The target was an HPt domain-containing protein from Nitrospirota, and the sequence used may represent just one domain of it. The site was a mostly helical surface with a few loop residues, where methionine and phenylalanine side chains lay among charged and polar ones.

Target sequence: MEGGKDDGKIVVTVDSKFKDRMPKFLQSRQKDAKEMEDSVKQGDYPSIKMQGGMIKKSSETFGLEDLKNLGQAIETAANLKDSGKIKELLQQYSDYVSKLEIQC

The binder was an antibody Fv, which began as: VH: EVQLVESGGGVVQPGGSLRLSCAASGFTLSFYDISWIRQAPGKGLEWVSGIYGIRGKIYYRDSVKGRFTISRDNSRKTLYLQMNSLRAEDTAVYYCARGSPDLSPYGALAYWGQGTTVTVSS VL: DIVMTQTPLSLPVTPGEPASISCRSNQDLLNSYEFTLLEWYLQKPGQSPRLLIYKASERYSGVPDRFSGSGAGTDFTLRISRVEAEDVGVYYCMQSLSALYTFGQGTKVDIK

The two are predicted to dock like this:
């Protein structure tokens, strides 16, 4: 991400029919990385795979392509039980979600 | 192949005890949500208790709290329901059922045993 | 507690005709991922329940396409487009938004 002096926000446009749902959806996504980090510590790869799949599917519905791709990558890494890759992806996910701004 | 087989049902008097078993095969028991669900004669389905996922979080319906204890033995691939202080209203067929995390975060009970019958009568 | 209410409780059907079952919850069943966690089960006479529909509208593997689920929020419908004799049994809706699952009362579908 190139931030420069523009605060580093990632602006994505979403269909206006999702305007009322988007704030709660995005707020919920800010908790995902911590939940999945806790699951990695417990060896709970099925829960991580499930969360990655849900992120992928719901992001696809909203047209959030980057978030969909992150969800897919997490799902794939969890299916392989690749804890190192999962931890890397969770850092990317957390950073992306913190910078994301939606325009409807 | 995923399979669930219940056993341990029988006839007991009110106040008695019974332990139900659910033998699981074809999956790692501790990774999934497993529930006990019962059906009184001529009545609908009623969820009773569940032990969920690798963390083993346990839940009970209010009417059985303090009387029923769910547990699992992962090495024996067996789920248990210890039922104490049994009452006539506990008379039912008891099923164990497994969730489907590939389909839904909870529920999606695609796998059921054939049930075991508990009869509480004087 | 999430209360599930089915109507009708008894549904006599004629083979070949459509049938619908209504399920209502006392609260929205949408989770934080925007999935609606409502399920439909069929219990045929003498059998264990069978999953038909999950997430309000997704058919489980092997369920015939004459079964469909619809609805959002608190109001849901299971529809059978052309009832067959093998469809007799008791249909249950169930919410899985909570870890404490609750079923509707059941709808007995029987041939007239």
């Amino acid at each position: 991400m190139e931030g420069g002096k523009d605060d580093g926000k990632i602006v994505v446009t979403v269909d206006s029919k999702f305007k009322d749902r988007m704030p709660k959806f995005l707020q919920s996504r800010q908790k995902d990385a911590k939940e999945m980090e806790d699951s990695v510590k417990q060896g709970d790869y099925p829960s991580i795979k499930m969360q990655g799949g849900m992120i992928k599917k719901s992001s696809e519905t909203f047209g959030l392509e980057d978030l969909k791709n992150l969800g897919q990558a997490i799902e794939t890494a969890a299916n392989l039980k690749d804890s190192g890759k999962i931890k890397e992806l969770l850092q990317q996910y957390s950073d992306y979600v913190s910078k994301l701004e939606i325009q409807c | 192949e995923v399979q669930l087989v219940e056993s341990g049902g029988g006839v007991v008097q009110p106040g008695g005890s019974l332990r139900l078993s659910c033998a699981a095969s074809g999956f790692t028991l501790s990774f999934y949500d497993i529930s006990w669900i019962r059906q009184a004669p001529g009545k609908g389905l009623e969820w009773v208790s569940g032990i969920y996922g690798i963390r083993g979080k346990i839940y009970y319906r209010d009417s059985v709290k303090g009387r029923f204890t769910i547990s699992r033995d992962n090495s024996r691939k067996t789920l248990y329901l210890q039922m104490n202080s049994l009452r006539a209203e506990d008379t039912a067929v008891y099923y164990c059922a497994r969730g489907s995390p590939d389909l839904s975060p909870y529920g999606a009970l695609a796998y059921w045993g054939q049930g075991t019958t508990v009869t509480v009568s004087s | 507690d999430i209360v599930m209410t089915q109507t009708p409780l008894s549904l006599p059907v004629t083979p070949g005709e459509p049938a619908s079952i209504s399920c209502r919850s006392n609260q929205d069943l949408l989770n934080s991922y925007e999935f609606t966690l409502l399920e439909w089960y069929l219990q045929k006479p003498g059998q264990s329940p069978r999953l038909l529909i999950y997430k309000a509208s997704e058919r489980y593997s092997g369920v015939p396409d004459r079964f469909s689920g619809s609805g959002a929020g608190t109001d849901f419908t299971l529809r059978i487009s052309r009832v067959e004799a093998e469809d007799v049994g008791v249909y249950y809706c169930m919410q899985s938004l909570s870890a404490l699952y609750t079923f509707g009362q059941g709808t007995k579908v029987d041939i007239k």

All structures and binding outcomes here were computed, and none was measured. Binder residues carry H: for the heavy chain or L: for the light chain, while target residues have no prefix. Numbering runs sequentially along each chain and follows no antibody scheme.

In the starting model, H:Phe31 of CDR-H1 rested on Pro46, H:Ile54 and H:Arg55 of CDR-H2 met Asp44 and Gln42 respectively, and H:Pro105 of CDR-H3 lay against Met50 and Met54. CDR-L1 contributed a continuous stretch from L:Ser32 to L:Phe35. Each step was made from the running best and compared with it.

Step 1 changed H:Ile54 to Ala and L:Tyr33 to Leu, and the variant was predicted to bind far worse. H:Ile54 had touched Asp44, while L:Tyr33 had packed against Arg29, Met54 and Ile55 and hydrogen-bonded to Asp32 and Gln51. The variant could not be placed reliably on the target. Leucine lacks both the ring and the hydroxyl of tyrosine, a plausible cost, but the two changes were not separated.

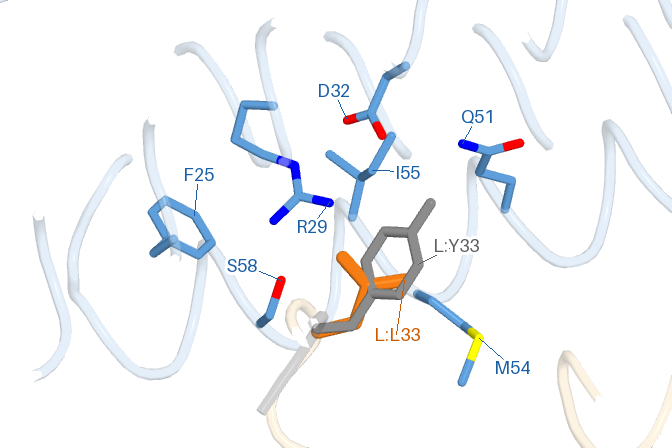
L:Tyr33 to Leu, with the old side chain gray, the new one orange, and target residues including Arg29, Gln51 and Met54 blue. Dashes in these pictures mark polar contacts in a single prediction; some don't hold up in repeat predictions, and the text doesn't count them.

Step 2, H:Ile54 to Val with L:Ser32 to Asp, ranked about level with the starting design, which remained the running best. The smaller valine still reached Asp44. The aspartate kept the serine's backbone hydrogen bond to Arg29 and added contact with Ser28, so the existing interactions at both positions survived.

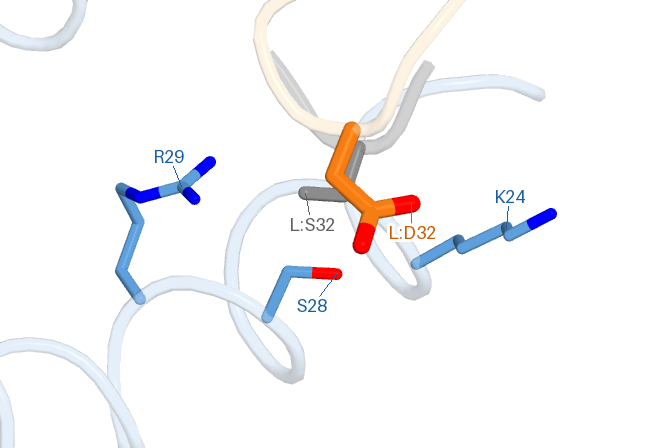
L:Ser32 to Asp beside the target's Lys24, Ser28 and Arg29.

In step 3, H:Phe31 was changed to Tyr, and predicted affinity rose sharply. The ring stayed on Pro46, and its new hydroxyl formed a hydrogen bond to Lys81. As the only change, it accounted for the gain, perhaps because a polar group suited the neighborhood of a lysine better than a bare ring did. H:Tyr31 was carried forward.

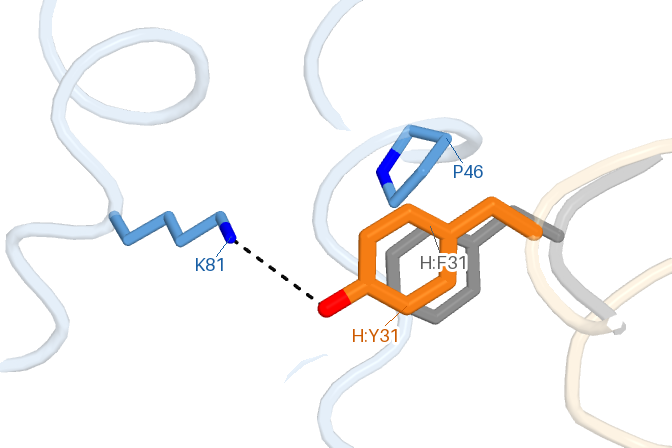
H:Phe31 to Tyr with the target's Pro46 and Lys81.

Step 4 combined H:Ile54 to Val with L:Glu34 to Gln and was predicted to bind better. The valine touched Pro46 as well as Asp44. The glutamate had formed a salt bridge with Arg21 and packed against it and Phe62; the glutamine held Arg21 through backbone and side-chain hydrogen bonds and extended the packing to Phe25. A neutral residue may have sat more comfortably beside those rings, though neither change was tested alone.

Elsewhere, H:Pro101 met Met50, H:Asp102 gained a backbone hydrogen bond to Lys57 and L:Phe35 reached Ser58, while L:Tyr33 lost its bond to Asp32. Both changes entered the running best.

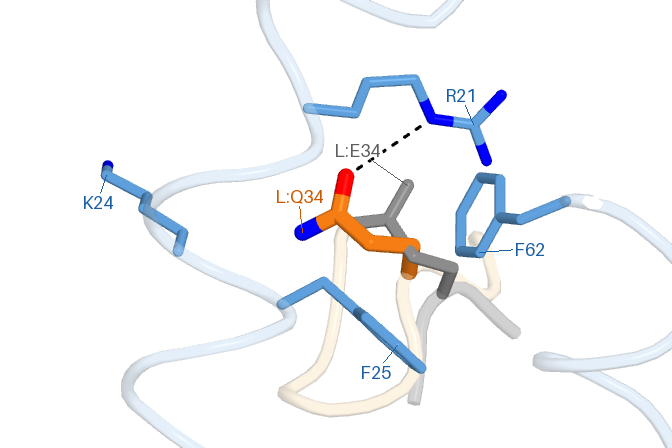
L:Glu34 to Gln among the target's Arg21, Lys24, Phe25 and Phe62.

Changing H:Arg55 to Glu in step 5 was predicted to destabilize the complex severely. The arginine had hydrogen-bonded to Ser39, lain against Gln42 and formed a salt bridge with Asp44. Glutamate offered only a hydrogen bond to Gln42, and H:Pro101 came away from Met50. The likely cause was the reversal of charge beside an acidic part of the target.

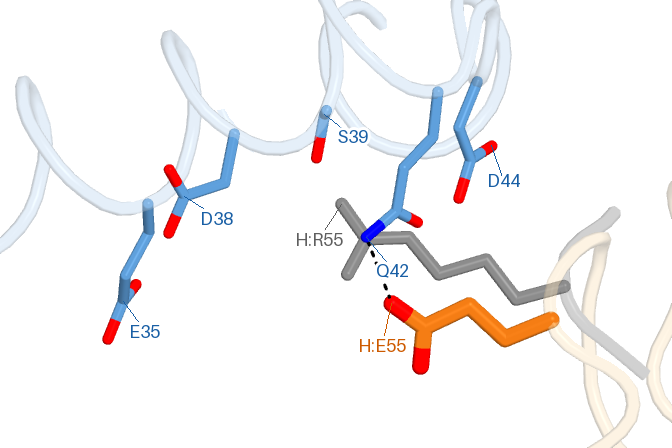
H:Arg55 to Glu near the target's Asp38, Ser39, Gln42 and Asp44.

Step 6 changed H:Val54 to Ala and L:Ser32 to Asp, and the pair ranked lower. Alanine kept Asp44 but no longer reached Pro46. The aspartate retained the backbone bond to Arg29, touched Ser28 and formed a salt bridge with Lys31. That new charge pair did not translate into an overall gain, possibly because the lost heavy-chain packing mattered more.

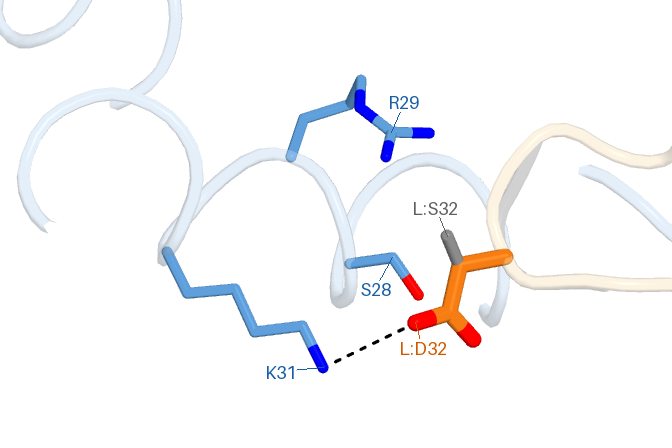
L:Ser32 to Asp with the target's Ser28, Arg29 and Lys31.

In step 7, H:Leu103 to Tyr together with L:Phe35 to Asp was predicted to be highly damaging. The leucine had only grazed Met54, whereas the phenylalanine had covered Met54, Lys57 and Ser58. Neither replacement made a consistent contact. H:Pro101 also left Met50, and the backbone bonds from H:Asp102 to Lys57 and L:Gln34 to Arg21 disappeared. Replacing a ring on methionine with a small charged group seemed the likelier cause.

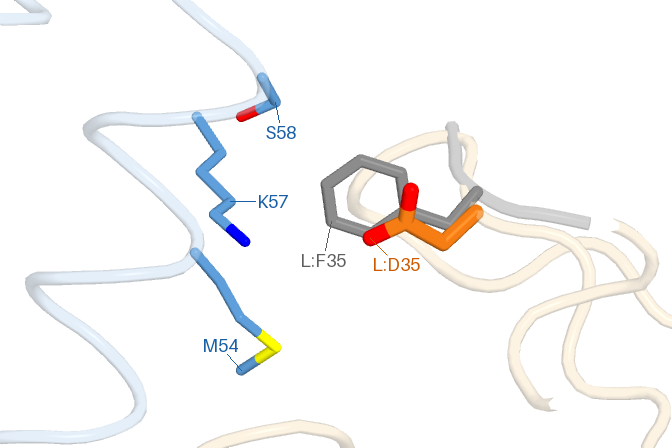
L:Phe35 to Asp beside the target's Met54, Lys57 and Ser58.

Step 8 changed H:Val54 to Pro, and predicted affinity fell steeply. Proline touched Asp44 and Pro46 just as valine had, so the contacts did not explain the result. Proline restricts the backbone and removes its amide hydrogen, which may have strained CDR-H2.

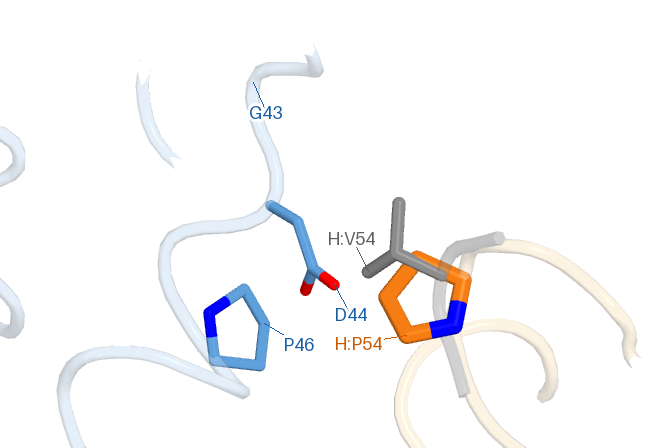
H:Val54 to Pro next to the target's Gly43, Asp44 and Pro46.

Step 9 paired L:Gln34 to Phe with L:Tyr101 to Leu and was predicted to stabilize the complex. The phenylalanine gave up the glutamine's hydrogen bonds to Arg21 but still packed against Arg21, Phe25 and Phe62, surroundings that plausibly suited an aromatic ring. Neither residue at L:101, in CDR-L3, contacted the target consistently, although an indirect contribution remained possible.

L:Ser32 gained a further hydrogen bond to Arg29, while H:Pro101 lost its packing on Met50 and H:Asp102 its bond to Lys57. Both changes were carried forward.

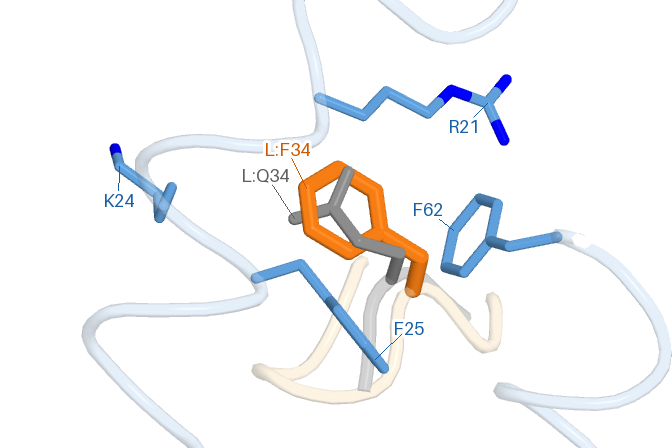
L:Gln34 to Phe among the target's Arg21, Phe25 and Phe62.

With L:Tyr33 changed to Arg in step 10, the design was predicted to bind far worse. The tyrosine had lain against Arg29, Met54 and Ile55 and hydrogen-bonded to Gln51, and the variant yielded no trustworthy bound arrangement. This single change showed how sensitive the position was. A positive charge was probably ill suited to a partly hydrophobic spot bordered by Arg29.

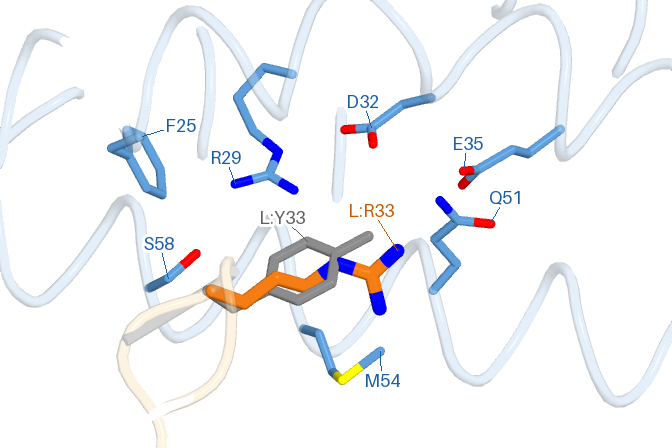
L:Tyr33 to Arg, overlaid on the earlier design's pose, near the target's Arg29, Gln51 and Met54.

Step 11 changed H:Tyr31 to Trp and H:Val54 to Gln, and predicted affinity fell. Tryptophan stayed on Pro46 but made no bond to Lys81. Glutamine kept Asp44 and hydrogen-bonded to the backbone of Gly43, but lacked the valine's contact with Pro46. Each position gave something up, so either could have been responsible.

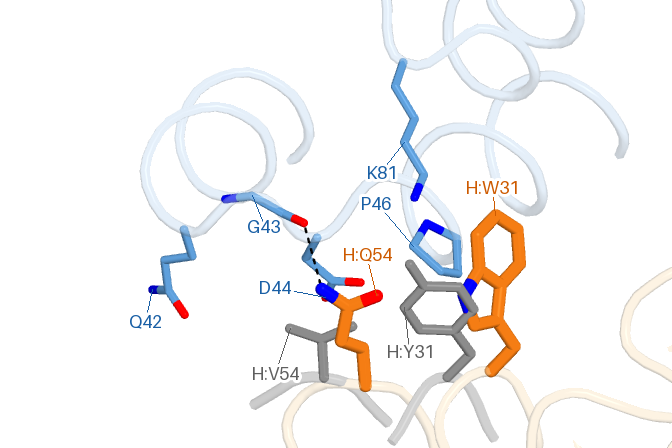
H:Val54 to Gln and H:Tyr31 to Trp with the target's Gly43, Asp44, Pro46 and Lys81.

Step 12, L:Tyr33 to Asp with L:Phe35 to Val, ranked far lower. Both original rings had packed against Met54 and its neighbors, and without them the model found no dependable placement for the binder. New contacts could not be read, but the small replacements presumably left too little surface to cover that helix.

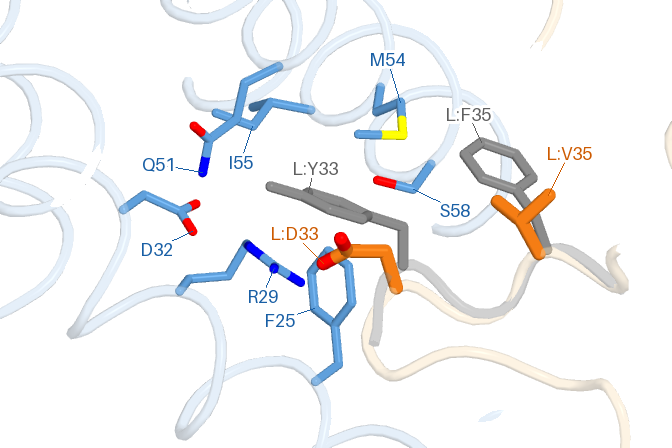
L:Tyr33 to Asp and L:Phe35 to Val, overlaid on the earlier design's pose, with the target's Arg29, Met54, Ile55 and Ser58.

In step 13, H:Arg55 to Asp and H:Asp102 to Asn were together predicted to destabilize the complex greatly. H:Asp55 only brushed Gln42, without the arginine's links to Ser39 and Asp44. H:Asn102 made marginal contact with Met50, where its predecessor had no consistent partner. H:Val54 shifted from Pro46 to Gln42, H:Tyr31 lost Lys81, and H:Pro105 lost Met50. As in step 5, an acid at H:55 appeared to unsettle the heavy-chain side of the interface.

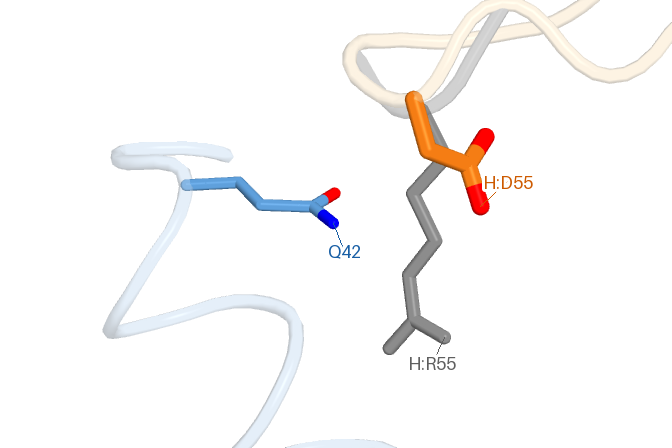
H:Arg55 to Asp beside the target's Gln42, with the old binder overlaid on the new pose.

Step 14 changed H:Pro101 to Arg and L:Phe34 to Tyr, and the variant was predicted to bind worse. The proline had scarcely reached Met50, and the arginine found a hydrogen bond to Ser47. The tyrosine kept Arg21 and Phe62 but lost Phe25, while L:Phe35 came off Ser58. The added hydroxyl may have disturbed the fit of the ring, though the bulky arginine could also have carried a cost.

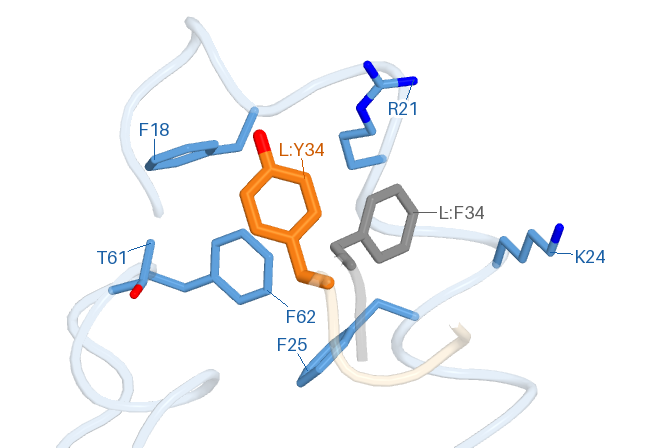
L:Phe34 to Tyr among target residues including Arg21, Phe25 and Phe62.

Step 15 applied H:Val54 to Ala and L:Ser32 to Asp to the current running best, and predicted affinity dropped sharply. Alanine touched Gln42 in place of Asp44 and Pro46. The aspartate met Ser28 and kept the backbone bond to Arg29, but not the serine's additional bond.

Although H:Tyr31 gained Gly43 and H:Pro101 gained Pro46, the links from H:Tyr31 to Lys81, H:Arg55 to Asp44 and L:Phe35 to Ser58 were lost. This wider rearrangement might explain why the same pair cost more than in step 6.

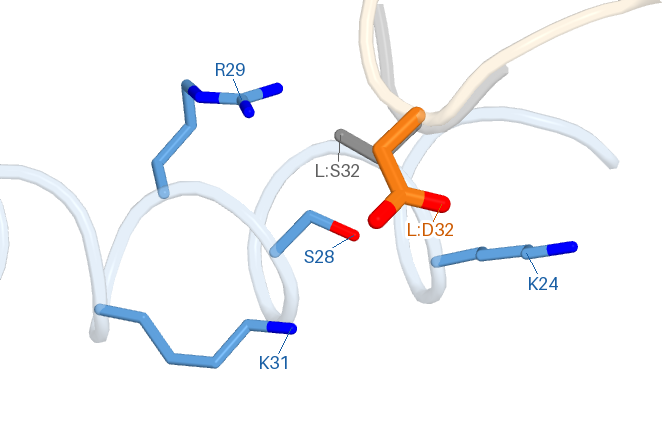
L:Ser32 to Asp near the target's Lys24, Ser28, Arg29 and Lys31.

In step 16, H:Tyr31 to Asp with L:Ser32 to Asp was predicted to be tolerated, ranking about level with the running best without replacing it. H:Asp31 still touched Pro46 but had no bond to Lys81. L:Asp32 again met Ser28 and held Arg29 by the backbone bond alone. The Lys81 bond therefore seemed dispensable here, perhaps because a negative charge near the lysine compensated. The result also made the alanine the stronger suspect in steps 6 and 15.

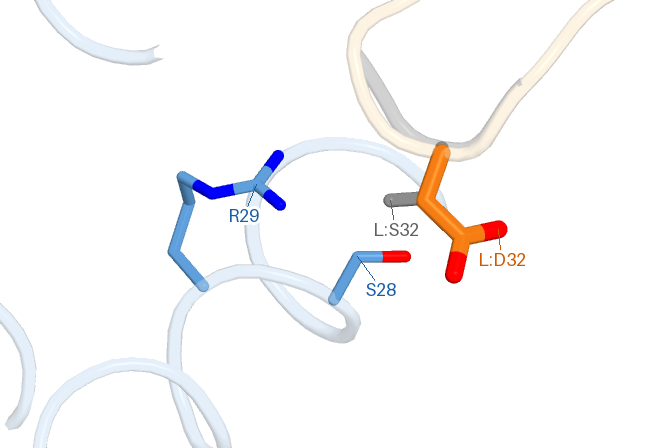
L:Ser32 to Asp beside the target's Ser28 and Arg29.

Step 17 changed H:Pro105 to Tyr and L:Phe35 to Tyr, a combination predicted to be very damaging. The proline had spanned Met50 and Met54, but its replacement reached only Met50. L:Tyr35 kept Met54 and lost Lys57 and Ser58. A close approach between the like charges of L:Lys55 and Lys57 also disappeared, but any relief was apparently outweighed by poorer packing along the helix.

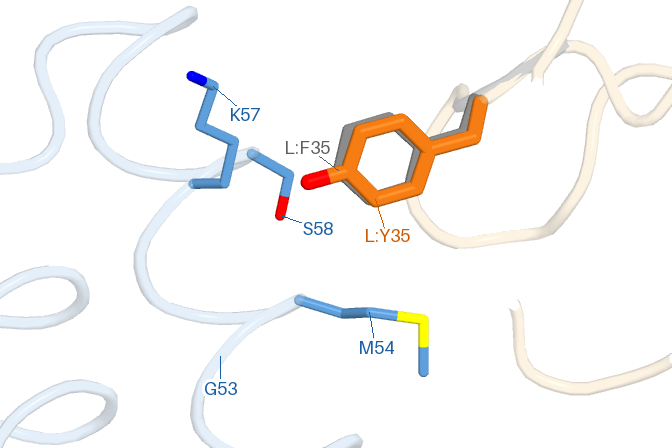
L:Phe35 to Tyr with the target's Gly53, Met54, Lys57 and Ser58.

Step 18 changed L:Phe35 to Tyr alone, and the design ranked lower. The ring stayed on Met54 and Lys57 but lost Ser58, and L:Lys55 again parted from Lys57. The hydroxyl seemed hard to accommodate against this helix. The milder fall suggested that the change at H:105 had added to the damage in step 17.

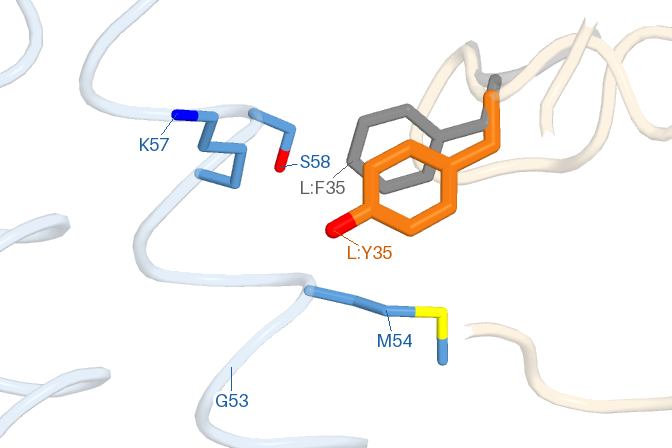
L:Phe35 to Tyr alongside the target's Gly53, Met54, Lys57 and Ser58.

The best design overall came from step 9 and carried H:Phe31 to Tyr, H:Ile54 to Val, L:Glu34 to Phe and L:Tyr101 to Leu. It was predicted to bind far better than the start, and its interface was modelled with confidence.

Final sequence: VH: EVQLVESGGGVVQPGGSLRLSCAASGFTLSYYDISWIRQAPGKGLEWVSGIYGVRGKIYYRDSVKGRFTISRDNSRKTLYLQMNSLRAEDTAVYYCARGSPDLSPYGALAYWGQGTTVTVSS VL: DIVMTQTPLSLPVTPGEPASISCRSNQDLLNSYFFTLLEWYLQKPGQSPRLLIYKASERYSGVPDRFSGSGAGTDFTLRISRVEAEDVGVYYCMQSLSALLTFGQGTKVDIK

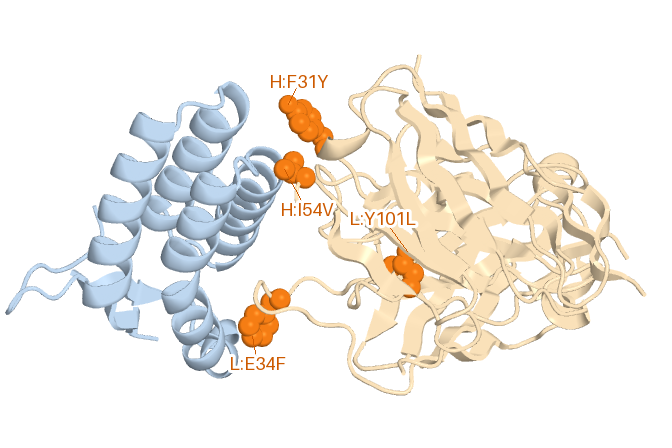
The whole final complex, with the target pale blue, the binder pale orange and the side chains that differ from the start as orange spheres.

On the light chain, the predictions favored an aromatic run in CDR-L1: tyrosine at L:33 to pack against Arg29, Met54 and Ile55 and bond to Gln51, phenylalanine at L:34 against Arg21, Phe25 and Phe62, and phenylalanine at L:35 over Met54, Lys57 and Ser58. The evidence at L:34 came only from paired changes. L:32 appeared more permissive, with serine and aspartate both keeping the backbone bond to Arg29.

On the heavy chain, they favored a side chain at H:31 that rested on Pro46 and offered a polar group, with tyrosine giving the clearest single gain. They also favored a compact, branched valine at H:54 against Asp44 and Pro46, a positive arginine at H:55 facing Ser39 and Asp44, and retention of H:Pro105 on the methionines.

The predictions argued against acids at H:55, proline at H:54, removal of the rings at L:33 or L:35, and even an added hydroxyl at L:35. Less directly, they disfavored alanine at H:54 and tyrosine at H:105. A new hydrogen bond or salt bridge was generally not enough when it came with lost packing.